Q: The target is a Sel1 repeat family protein, with this sequence: MEREQFENSASQDLEQQLLNVLNFVTAPINSDAQLPEDNDPQAALKKGLYYLKEQAYPLAAKWFRMAAMSGNNKAQFYLGLLFVKGQGVPQSPFHAMAWLVLAQSQGMEAADAMIEQLKPHLSTKRIKDAHCYAATLYEQIHQLSFIKS
The starting minibinder is: LKISLDDFIDDIIFFVVFVKPLNDDGVTFFQSFVREVRNAKNPDSISYILYRFLRRLRRRLNRWVRDADFPDDDDDDDD

A: All structures and binding changes here are computed, and none is confirmed by measurement.

Q: Binder Arg66, in helix 3, has a backbone hydrogen bond with target His121. Does Arg66Phe gain or lose affinity?

A: It is predicted to lose affinity. No reliable binding pose emerges, so contacts cannot explain why.

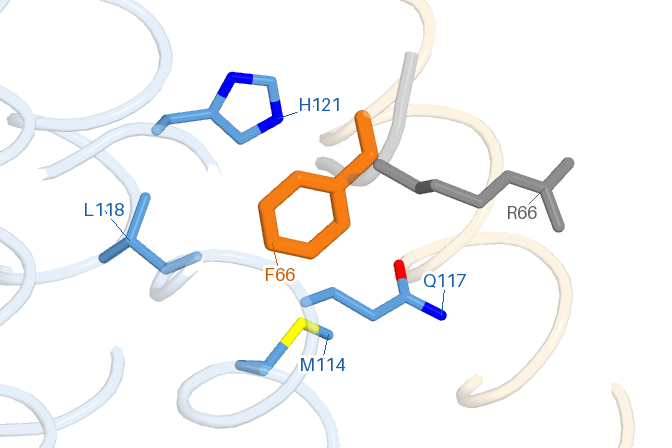
Arg66Phe near target Gln117 and His121, with the old side chain gray, the new one orange and target residues blue. Only one of the repeated predictions is pictured each time, with dashes for its possible hydrogen bonds; the text follows the consensus of the predictions, so the two can differ.

Q: Binder Phe14, in helix 1, nestles among target Leu49, Leu52, Phe64, Tyr78 and Leu81. Should Phe14Ile keep, gain or lose binding?

A: It is expected to lose binding, and its placement is uncertain. Isoleucine probably cannot fill this hydrophobic pocket as a ring does.

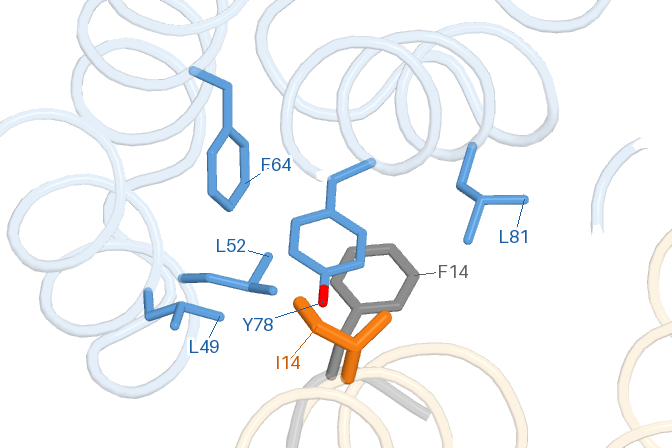
Phe14Ile among target Leu49, Phe64 and Tyr78.

Q: In helix 3, binder Val65 contacts target Val84, Met114, Gln117 and Leu118, with a backbone hydrogen bond to His121. Any penalty from Val65Ile?

A: None; the prediction is a bonus, and this becomes the parent sequence. Isoleucine keeps the same partners, and its extra carbon may fill the mostly nonpolar patch better.

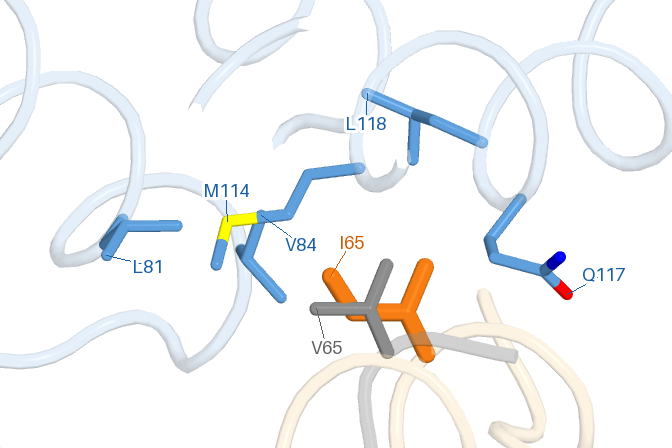
Val65Ile with target Val84, Met114 and Leu118.

Q: Binder Phe18, in helix 1, lies against target Leu81, Leu82, Lys85 and Gln87, with a backbone hydrogen bond to Lys85. Would Phe18Glu beat the parent sequence?

A: It is predicted to fall far short, with no dependable pose. Despite the nearby lysine, burying a carboxylate against leucines is probably costly.

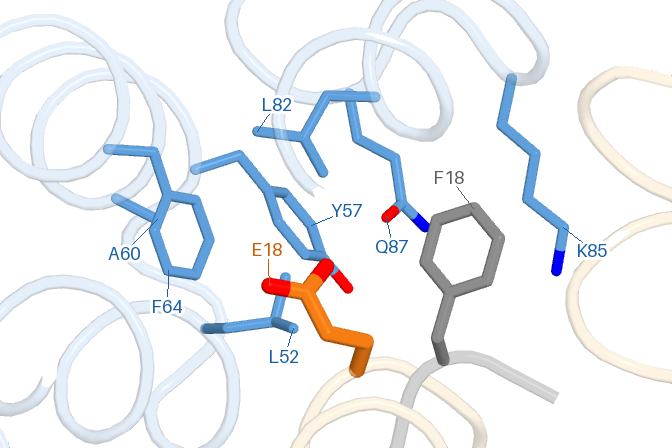
Phe18Glu overlaid on the parent pose, near target Leu82 and Lys85.

Q: Binder Asp7, in helix 1, has a backbone hydrogen bond with target Lys74, while binder Asp74, in the tail, grazes target Arg126. Does Asp7Ala/Asp74Ser reduce binding?

A: Yes, sharply, in the prediction. Ala7 only brushes target Glu109, and Ser74 has no lasting partner. Removing acids near basic target residues may hurt, but the two effects cannot be separated.

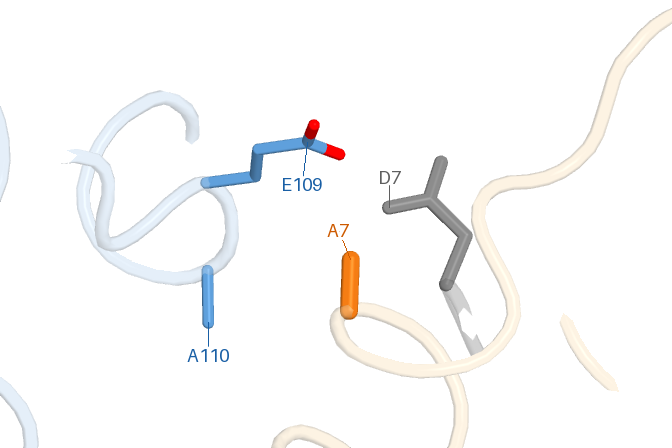
Asp7Ala near target Glu109 and Ala110, with the old binder overlaid on the new pose.

Q: Binder Val34, in helix 2, skims target Leu18 and Leu19, and binder Asn62, in helix 3, rests on target Ala113 and Gln117. What's the verdict on Val34Ile/Asn62Ala?

A: Favorable: stronger predicted binding, so both mutations enter the parent sequence. Ile34 settles against target Leu18, Leu19 and Leu22, while Ala62 makes only light contact. Fuller packing on the leucines is plausible, though neither mutation is tested alone.

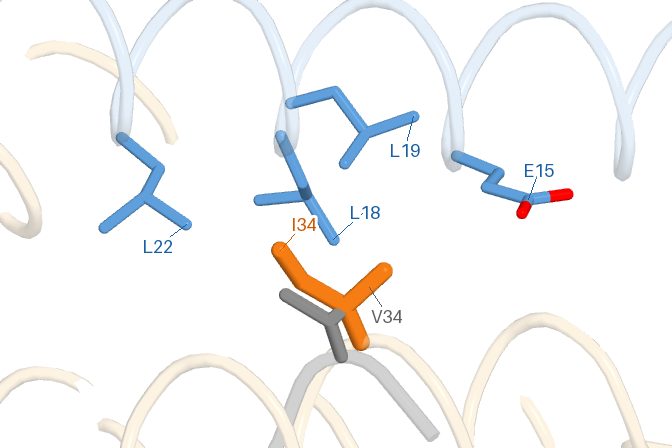
Val34Ile beside target Leu18, Leu19 and Leu22.

Q: Binder Lys20, in a loop, just reaches target Lys85. Is affinity gained or lost with Lys20Ala?

A: Neither, as modelled, and the parent sequence stays. Alanine has no persistent contact, so the lysine's glancing one seems to matter little.

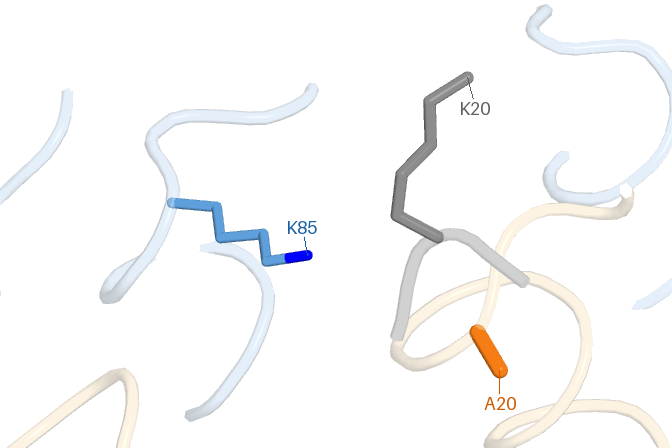
Lys20Ala near target Lys85.

Q: Binder Phe14 still sits among target Leu49, Leu52, Phe64, Tyr78 and Leu81. What is expected of Phe14Ile in this parent sequence?

A: A large predicted loss of binding, again without a trustworthy pose. The gains elsewhere apparently cannot replace the ring.

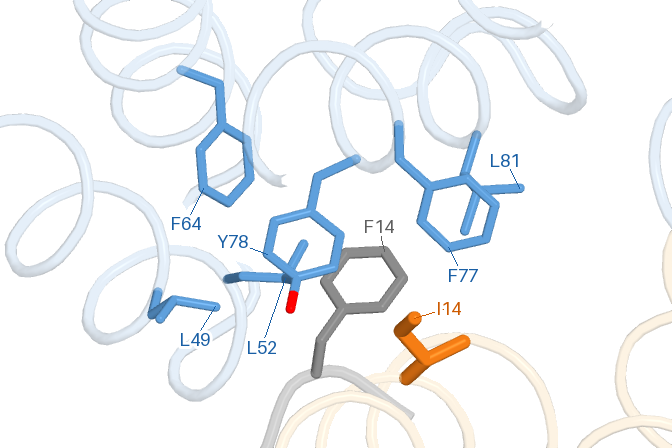
Phe14Ile with target Leu52, Phe77 and Tyr78.

Q: Binder Val17, in helix 1, touches target Val25, Leu52 and Lys53. Is there a penalty for Val17Ala?

A: Yes, a heavy one is predicted, and the binder cannot be placed with confidence. A lone methyl probably leaves a gap against these side chains.

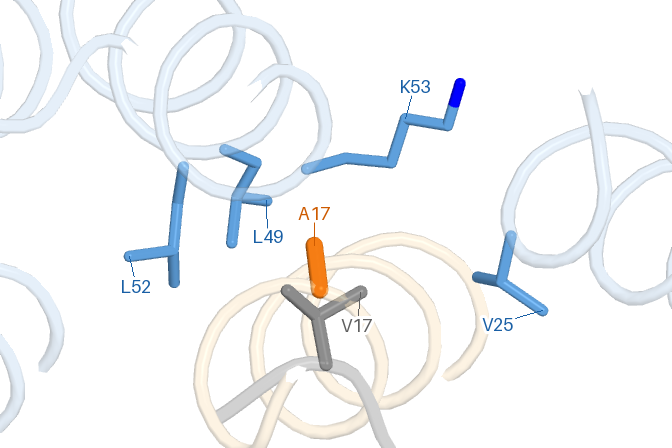
Val17Ala overlaid on the parent pose, near target Val25, Leu52 and Lys53.

Q: Binder Arg66 now leans on target Gln117. If Arg66Phe were built into this parent sequence, would it bind better?

A: Probably not; it is computed to bind far worse. The ring hardly reaches Gln117, and neighboring binder residues Trp64 and Ile65 lose contact with target Val84 and Gln117, respectively. This polar edge may suit arginine better, which fits both results here.

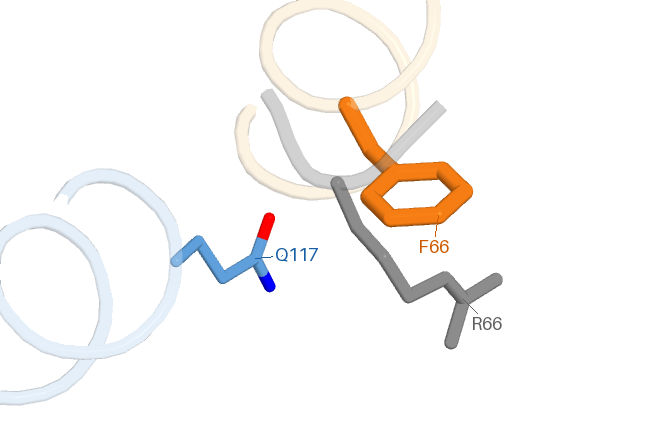
Arg66Phe beside target Gln117.

Q: Binder Ile12, in helix 1, grazes target Val21, and binder Leu61, in helix 3, presses on target Leu81 and Met114. Does Ile12Arg/Leu61Gln weaken binding?

A: Yes, greatly, as modelled. The binder shifts, Arg12 brushes target Ala110, and Gln61 keeps only Met114. The salt bridge from binder Asp10 to target Lys46 also goes. Either polar replacement could be disturbing the hydrophobic packing.

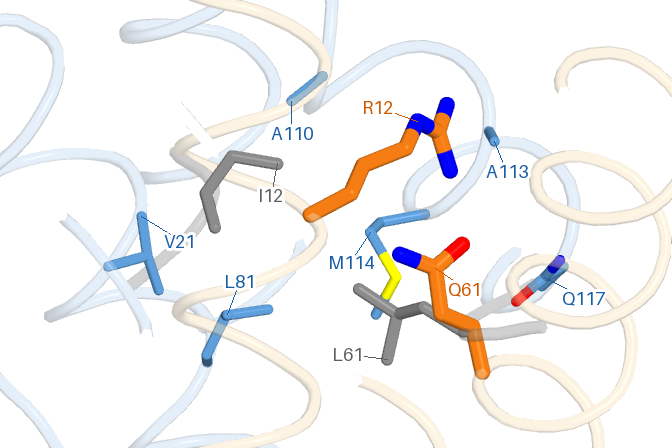
Ile12Arg/Leu61Gln with target Val21, Leu81, Ala110 and Met114.

Q: What's the verdict on Phe14Thr, at the binder position enclosed by target Leu49, Leu52, Phe64, Tyr78 and Leu81?

A: Unfavorable: much weaker predicted binding, with no credible pose. Like isoleucine, threonine is probably too small, and it adds a hydroxyl to a greasy pocket.

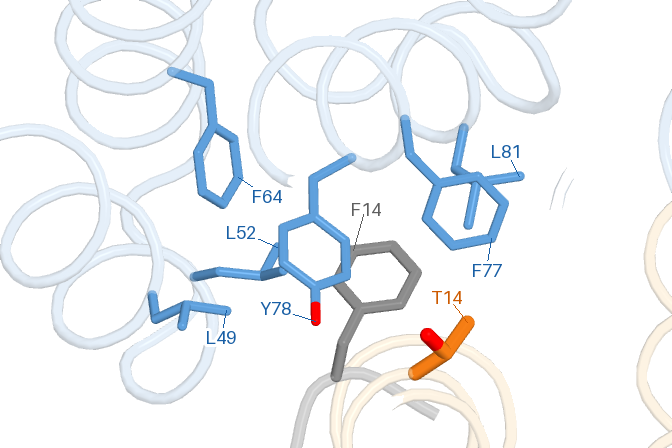
Phe14Thr among target Leu49, Phe64 and Leu81.

Q: Binder Gln31, in helix 2, lightly touches target Leu22. Does Gln31Arg lose or gain affinity?

A: It gains predicted affinity and becomes the parent sequence. Arginine lies against Leu22, perhaps covering it with its long aliphatic stem while the charge stays in water. The gain comes even though binder Asp7 loses its hydrogen bond with target Lys74.

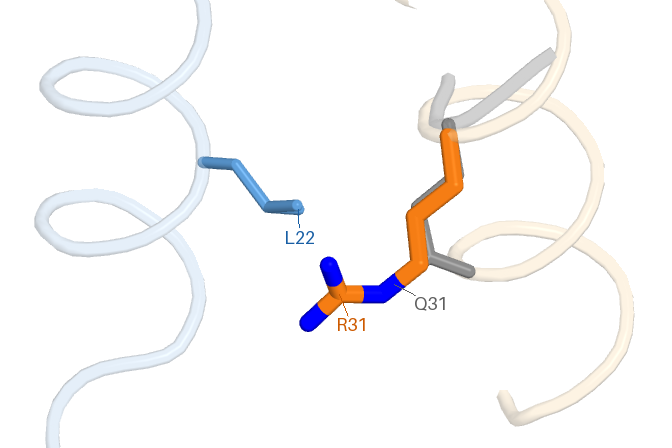
Gln31Arg beside target Leu22.

Q: Binder Asp11, in helix 1, forms a salt bridge with target Lys74 and hydrogen bonds with target Tyr78. Will Asp11Glu keep, gain or lose binding?

A: It is predicted to keep it, and is not carried forward. Glu11 retains only the backbone hydrogen bond with Tyr78. New salt bridges, from binder Asp6 to target Lys46 and binder Asp7 to target Lys74, may compensate.

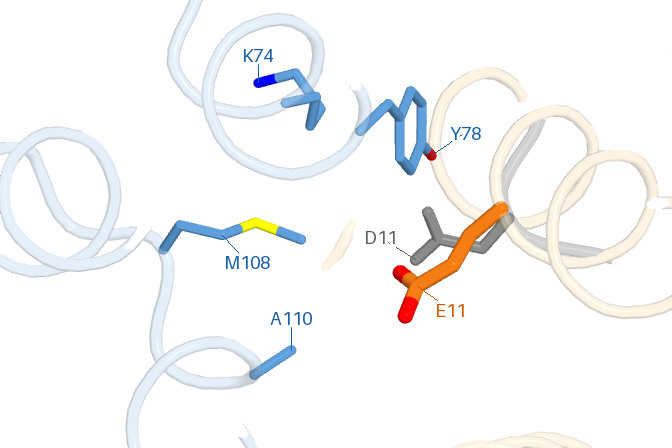
Asp11Glu near target Lys74 and Tyr78.

Q: Binder Phe14 fills the pocket by target Phe64 and Tyr78, and binder Val17 meets target Val25, Leu52 and Lys53. Any penalty from Phe14Ile/Val17Ile?

A: Yes, a large predicted one, and the pose is unresolved. The earlier Phe14Ile variants suggest that losing the ring is enough to explain it.

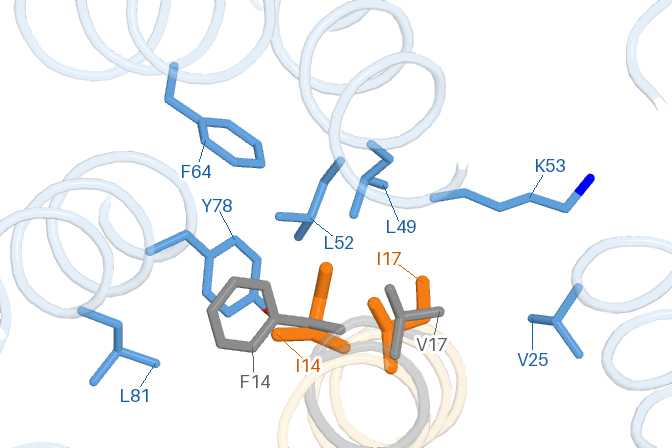
Phe14Ile/Val17Ile with target Val25, Leu52, Phe64 and Tyr78.

Q: Would Val17Ile/Asp72Gly beat the parent sequence? Binder Val17 has those same partners, and binder Asp72, in the tail, has no stable target contact.

A: Probably not; predicted binding is even, so the parent sequence stands. Ile17 keeps all of valine's partners, and Gly72 stays free of the target. Position 17 seems to accept extra bulk, which further implicates Phe14Ile in the previous variant.

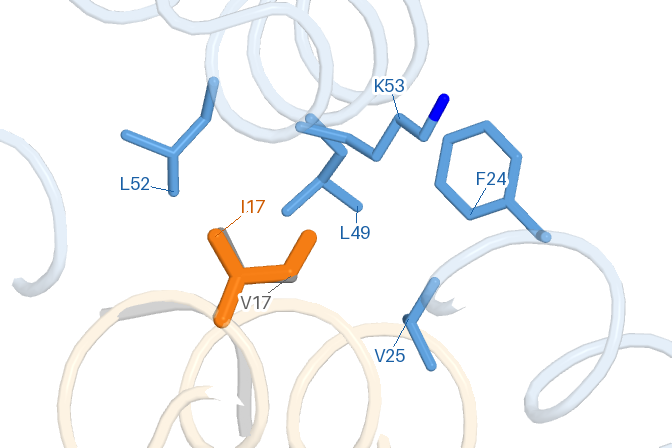
Val17Ile with target Val25, Leu52 and Lys53.

Q: Binder Asp67, in helix 3, has no lasting contact with the target. Does Asp67Asn reduce binding?

A: Yes, according to the prediction. Asparagine finds no partner either, and binder Arg66 even gains a hydrogen bond to target Gln117, so the contacts do not explain the loss.

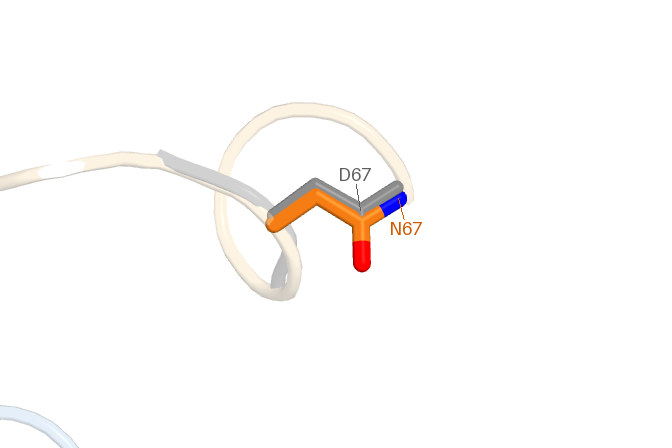
Asp67Asn, with no target residue close enough to be drawn.

Q: Binder Phe18 contacts target Leu81, Leu82, Lys85 and Gln87, and binder Leu61 contacts target Leu81 and Met114. What's the verdict on Phe18Leu/Leu61Ala?

A: Unfavorable: weaker predicted binding. Leu18 keeps those neighbors and adds target Leu52, but loses the backbone hydrogen bond with Lys85, while Ala61 no longer reaches Leu81. Shrinking either side chain could loosen the packing.

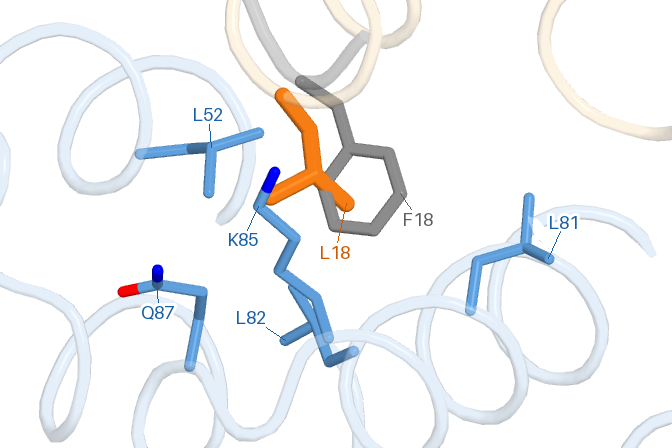
Phe18Leu with target Leu52, Leu81, Leu82 and Lys85.

Q: Which design comes out best overall?

A: The one carrying Gln31Arg/Val34Ile/Asn62Ala/Val65Ile, which is predicted to bind far better than the start, with a confidently modelled interface.
Its sequence is: LKISLDDFIDDIIFFVVFVKPLNDDGVTFFRSFIREVRNAKNPDSISYILYRFLRRLRRRLARWIRDADFPDDDDDDDD

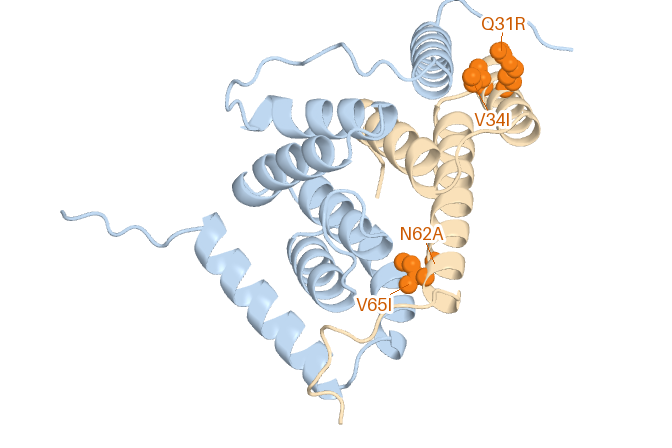
The final complex, with the target pale blue, the binder pale orange and the side chains that differ from the start as orange spheres.

Q: What does this target want from a binder?

A: The predictions favor a broad hydrophobic face, with binder helix 1 offering phenylalanine at positions 14 and 18 and valine or isoleucine at 17. These cover the target surface around Leu49, Leu52, Tyr78 and Leu81.

In helix 3, they favor Ile65 against target Val84, Met114 and Leu118, and keeping Arg66 and Asp67. Binder Leu61 also looks worth keeping, though it changes only in paired mutations. In helix 2, they favor Arg31 over target Leu22, and Ile34 along the target's leucines, the latter seen only together with Ala62.

Acidic binder residues facing target Lys46, Lys74 and Arg126 appear useful, with either aspartate or glutamate serving at position 11. The predictions argue against smaller side chains at binder positions 14 and 17, a negative charge at 18, and phenylalanine at 66.